Binder design against a TIGR01741 family protein

The target was a TIGR01741 family protein from Bacillales.

Target sequence: METQKMGELYQKIAEHLNEVIPSQWEKIVLYAEILDDSADIYFYFTTPNNSDYLFSHYIPEHFDVSEEIYDQLLIELQELFEELKEEFKLGNQDIWTNLTLKLENTGKFSIDYNYDDVLSSELDDLQRRDVWKYQNLGILPKDEDDKEFVINYFGL

Starting minibinder: MRKRRRRKLRRILRRIRKEKNKENIFNKLKLSKEDVEYSVFKFKDGDEEITLLILRSGNFYWLLAIKQEGNHVTGEFIPITEEEAKELKSLQ

This is the structural model for those sequences.
């Protein structure tokens, strides 16, 4: 990390994730994709009482909280990642297309920046998400055709 | 950073980490939209370069330790006291 701004952004992202999740949590694994004309942000998290990962977009239904509030918080989270991408541009660094952020309730985190051209991918959106879920969460799809695809993709 | 300052910095960090329980630190996190005061240090620990930021938001102080290895960043948020923040800042 080379700038004060990036450290500030990491702090803001962590604080914001803590606000978005309406319960205690232990682990967060987040995908952020920021392209010129689109963005896709989602995460999975665990709680002290359940080691299974819960999908972030189920938060309103699962916790009976306002969908409008969740949507606004998610937009604000997206804005932080857009700021992060702008810092790479201002620093004349290679520009990532997506990243994976892992955060633990102990304060430890990691970020893996990825530079692949998402728009030229041979995988559709569902396949990309299924591959990401296996790589990062160890989860295979329940649908047998989707599961077979992921198994074959990784040569399992 | 001078060799003496680096050795003192390592000693302070070791003490801070030993004194902190590994509880859920985000239960104590307080979001603030006010300006954040910070100090930045860089030092080498072997072949690794580590960036330390001391962050203040209102009455809360944080130490953020960051290491970058290519496209991979690792980091740690550590809640610290005002006294610990002053001690670290005195090494600048």

All structures and effects on binding described here were predicted by computer, not measured in a laboratory.

The first step, Leu31Lys + Glu37Val, was predicted to stabilize the complex. Loop residue Leu31 had rested against the target's Glu15, whereas lysine formed a salt bridge with its Glu19. On the first strand, Glu37 had lacked a steady partner, and valine packed against target Gln4 and Glu8. Both swaps plausibly suited this acidic surface, but neither could be credited alone. The pair was kept, and this design became the parent.

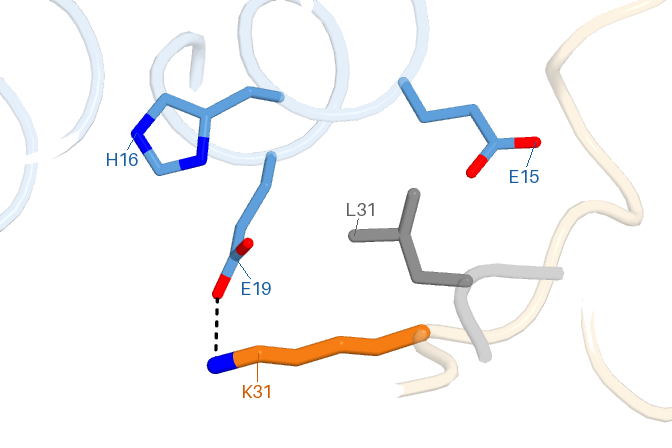
Leu31Lys near Glu15, His16 and Glu19, with the old side chain gray, the new one orange and target residues blue. Only one of the repeated predictions is pictured each time, with dashes for its possible hydrogen bonds; a bond that most other predictions lack is treated as absent in the text.

Asn71Gly left the predicted stability essentially unchanged and was not kept. Glycine gave up this loop position's packing against target Tyr113 and Tyr115 but preserved the backbone hydrogen bond to Tyr113, suggesting that the side chain contributed little.

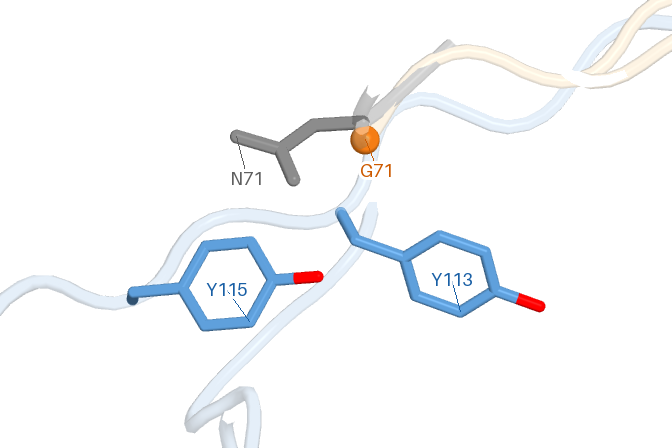
Asn71Gly beside the target's Tyr113 and Tyr115.

Gln68Arg, on the third strand, was predicted to stabilize the complex and joined the parent. Glutamine had made no lasting contact, while the longer arginine reached target Glu2 and Phe88, forming a salt bridge with the former. The binder's Lys42 and Glu49 also engaged the target's N-terminus. Better overall contact in that region may explain the gain, without any one interaction being essential.

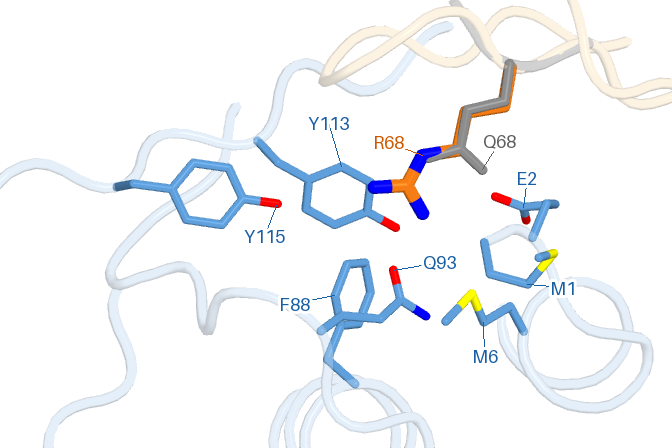
Gln68Arg with target residues including Met1, Glu2 and Phe88.

Tried again on the new parent, Asn71Gly had no clear effect on predicted stability and was set aside. As before, the backbone bond to target Tyr113 survived while the packing against both tyrosines disappeared. Binder Arg68 picked up a hydrogen bond to target Gln93, with no evident benefit.

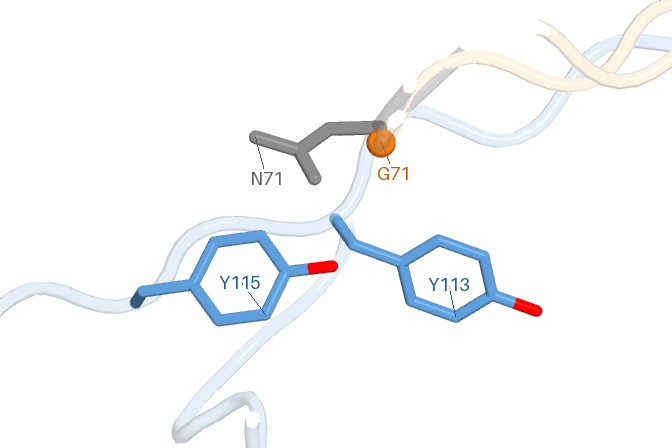
Asn71Gly with Tyr113 and Tyr115 of the target.

Phe77Leu was predicted neither to stabilize nor to destabilize the complex, so phenylalanine stayed. On the fourth strand, the smaller leucine lost touch with target Tyr10, Ala14 and Leu103 but still met Gln11, Gly107 and Phe109 and kept the backbone bond to Gly107. A medium-sized hydrophobic side chain apparently sufficed.

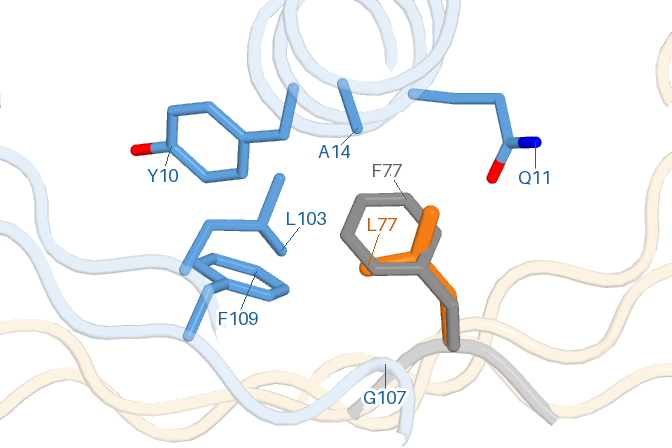
Phe77Leu among target Tyr10, Gln11, Ala14, Leu103, Gly107 and Phe109.

With Glu23Tyr, predicted stability stayed about level, and the parent was retained. The loop glutamate had only grazed target Asn105 and Thr106. Tyrosine settled against Thr106, but this contact was probably too peripheral to matter.

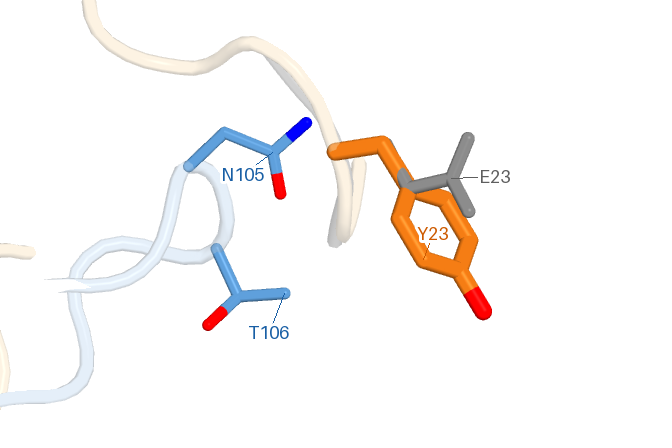
Glu23Tyr next to the target's Asn105 and Thr106.

Lys31Gln + Tyr38Leu also proved neutral in the prediction and was dropped. Glutamine replaced the lysine's salt bridge to target Glu19 and hydrogen bond to His16 with simple packing on Glu19. Neither residue at position 38, on the first strand, held a steady target contact. Unless the swaps offset each other, the positive charge at 31 was dispensable.

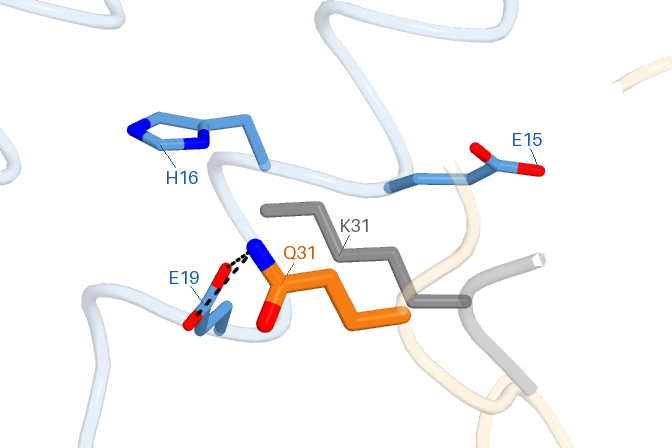
Lys31Gln facing target Glu15, His16 and Glu19.

Gly75Leu was predicted to destabilize the complex and was rejected. This fourth-strand position kept its backbone bond to target Phe109, and leucine added packing against Tyr10 and Phe109. However, binder Leu64 lost its contact with Phe109, and Leu53 its contact with Glu8. The new side chain probably crowded a spot where glycine had let the chains sit close together.

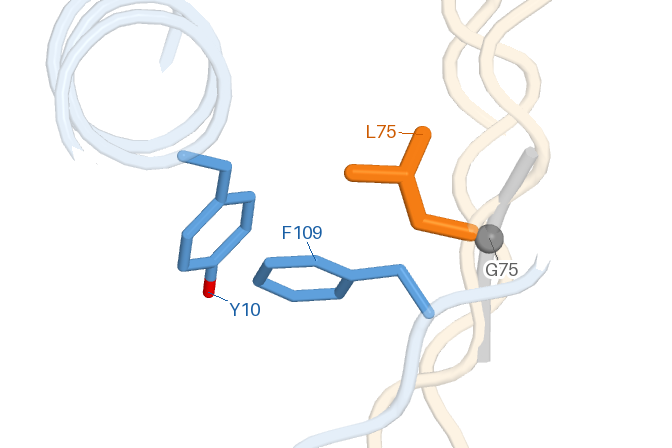
Gly75Leu against Tyr10 and Phe109 of the target.

Arg68Leu made little difference to predicted stability, and arginine remained. Leucine merely brushed target Met1, surrendering the Glu2 salt bridge and the Phe88 contact. Meanwhile, binder Thr51 engaged target Thr3, and Leu53 met Gln4. These contacts may have compensated, and the result argued against attributing arginine's earlier gain to its salt bridge alone.

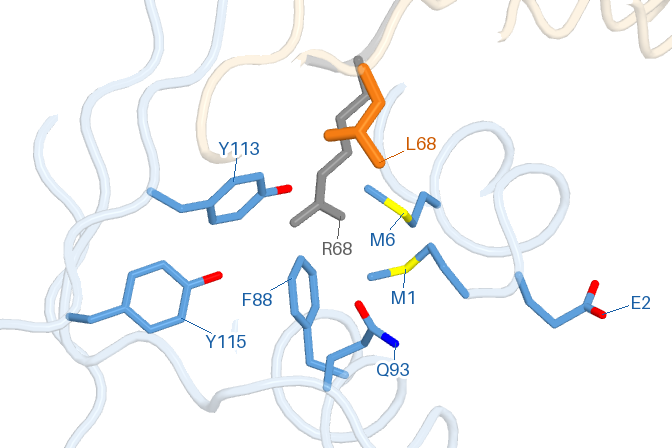
Arg68Leu near target residues including Met1, Glu2 and Phe88.

The model predicted that Val73Glu would destabilize the complex, so it was discarded. Valine, on the fourth strand, had packed against target Tyr10 and made a backbone bond to Ile111. Glutamate preserved both, added a hydrogen bond to Tyr10 and reached Tyr113. The cost of partly burying a charge among aromatic rings likely outweighed these additions. Binder Lys42 and Glu49 also lost their bonds to the backbone of target Glu2.

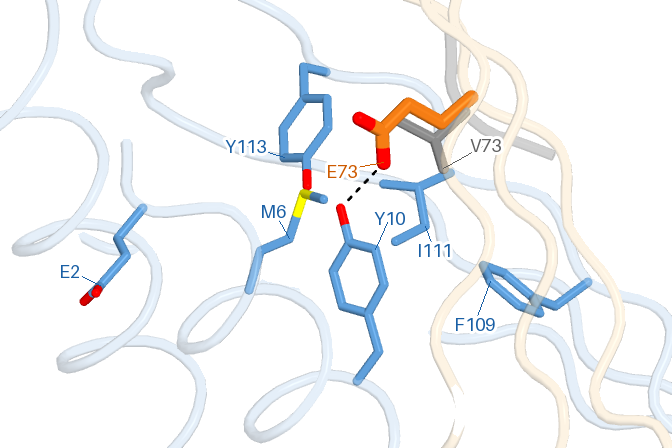
Val73Glu among target residues including Tyr10, Ile111 and Tyr113.

Leu55Phe, on the second strand, left the complex about as stable in the prediction and was not adopted. The ring kept leucine's contact with target Gln11 and extended to Glu8, but binder Val37 lost Gln4 and Phe77 lost Leu103. The extra bulk seemed to redistribute packing without improving it.

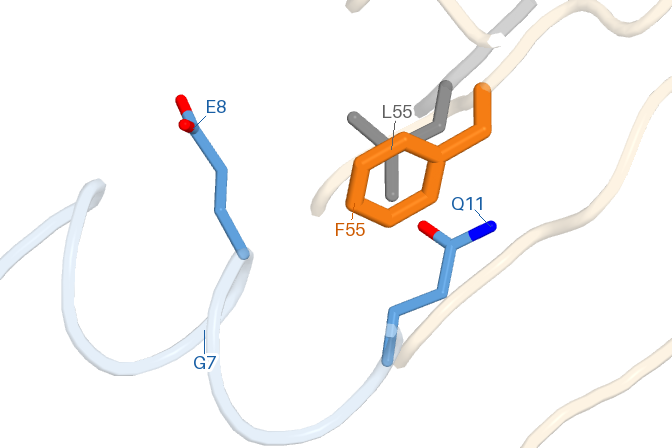
Leu55Phe beside the target's Gly7, Glu8 and Gln11.

Phe26Glu was predicted to stabilize the complex and was carried forward. This loop phenylalanine had packed against target Ala14, Trp25, Leu103, Asn105 and Gly107. Glutamate retained the backbone bond to Asn18, lay against Gln24 and Trp25, and hydrogen-bonded to the Trp25 backbone. Binder Leu29 gained contacts with Ala14 and Asn18. The loop may have found a better fit, with glutamate providing a polar anchor and leucine covering some of the surface the ring had vacated.

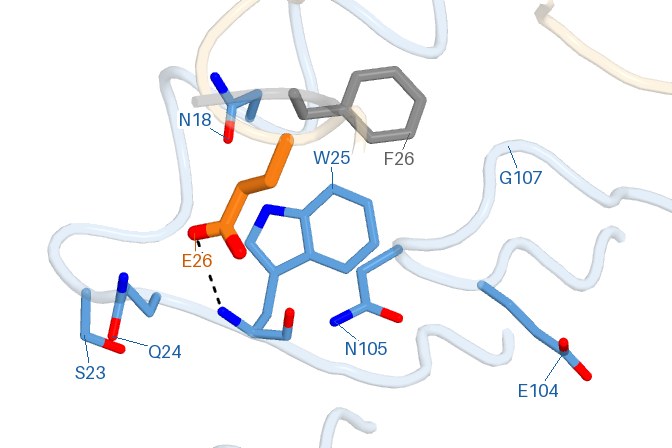
Phe26Glu with target residues including Asn18, Gln24 and Trp25.

Glu23Trp + Leu53Ala was predicted to destabilize the complex severely, and neither swap was kept. Tryptophan, like glutamate, hardly reached target Asn105 and Thr106. On the second strand, alanine lost leucine's packing against target Gly7 and Glu8, probably leaving a gap over the helix. Since tyrosine had been tolerated at 23, Leu53Ala was the likelier cause, though it was not tested alone.

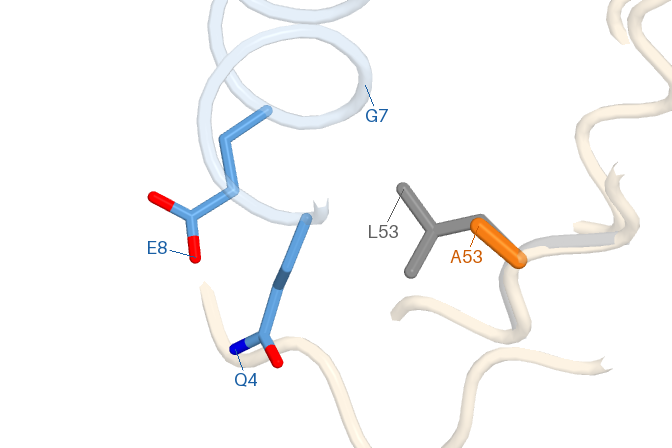
Leu53Ala opposite target Gln4, Gly7 and Glu8.

For Trp62Phe, the prediction was a destabilized complex, and tryptophan stayed. From the third strand it had reached target Gln11, whereas the smaller ring made no steady contact. Binder Leu29 also lost its packing against target Ala14, Asn18 and Trp25, suggesting that tryptophan helped support the loop as well.

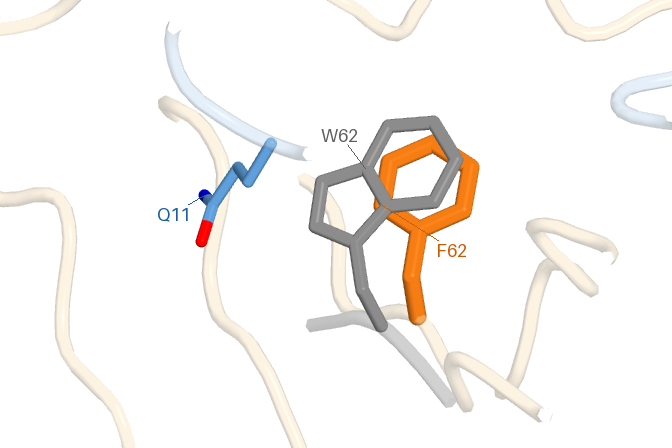
Trp62Phe near the target's Gln11.

Glu76Gln did not appreciably shift predicted stability and was left out. Glutamine preserved this fourth-strand position's packing against target Lys108, added Gly107 and hydrogen-bonded to the Thr106 backbone. A negative charge beside that lysine appeared unnecessary.

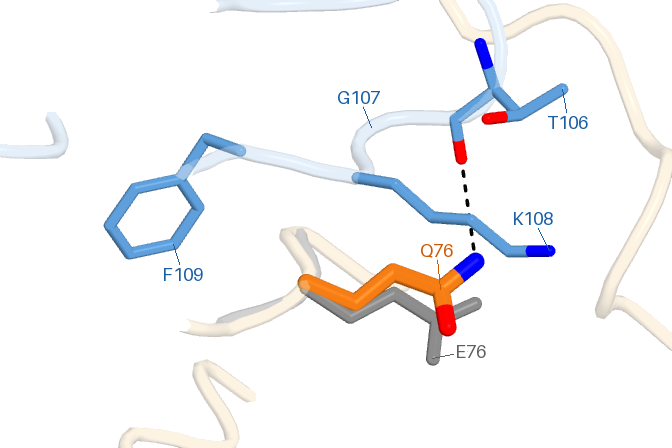
Glu76Gln alongside target Thr106, Gly107, Lys108 and Phe109.

Asp35Thr + Ser57Lys was predicted to leave stability much as it was, so the parent stood. Threonine removed a first-strand negative charge close to target Glu15, while lysine on the second strand turned serine's hydrogen bond to Glu15 into a salt bridge. Both looked favorable, but binder Lys31 lost a salt bridge to the target's Glu76, which may have offset them.

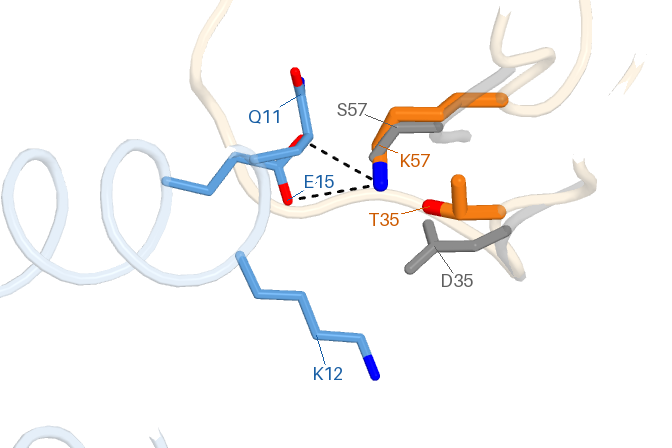
Asp35Thr + Ser57Lys near target Gln11, Lys12 and Glu15.

The best design overall carried Phe26Glu + Leu31Lys + Glu37Val + Gln68Arg. Its complex was predicted to be far more stable than the starting one, and its interface was modelled with confidence.

Final minibinder: MRKRRRRKLRRILRRIRKEKNKENIENKLKKSKEDVVYSVFKFKDGDEEITLLILRSGNFYWLLAIKREGNHVTGEFIPITEEEAKELKSLQ

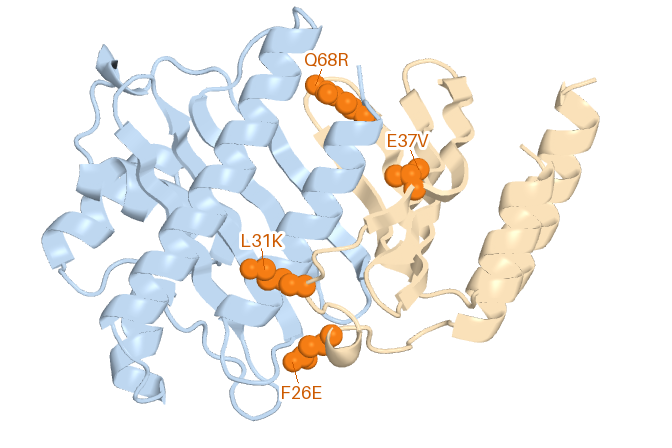
The final complex, with the target pale blue, the binder pale orange and side chains that differ from the start as orange spheres.

Taken together, the predictions favored a binder whose fourth strand paired with the target's backbone, through positions 71, 73, 75 and 77 opposite target Tyr113, Ile111, Phe109 and Gly107. Along that strand they preferred glycine at 75 and valine at 73, and accepted either phenylalanine or leucine at 77. Over the target's first helix, they favored tryptophan at 62 against Gln11 and, less certainly, leucine at 53 against Gly7 and Glu8. In the binder's loop, glutamate at 26 bonding to the target's Trp25 backbone was preferred to phenylalanine, with Leu29 packing nearby.

Lysine at 31 and valine at 37 were favored as a pair, and arginine at 68 over glutamine, although leucine did about as well there and no salt bridge emerged as essential. Binder positions 23, 55, 71 and 76 tolerated the swaps tried on them alone. The predictions argued against bulk at 75, a negative charge at 73 and smaller side chains at 62 and probably 53, and they did not reliably reward added contacts for their own sake.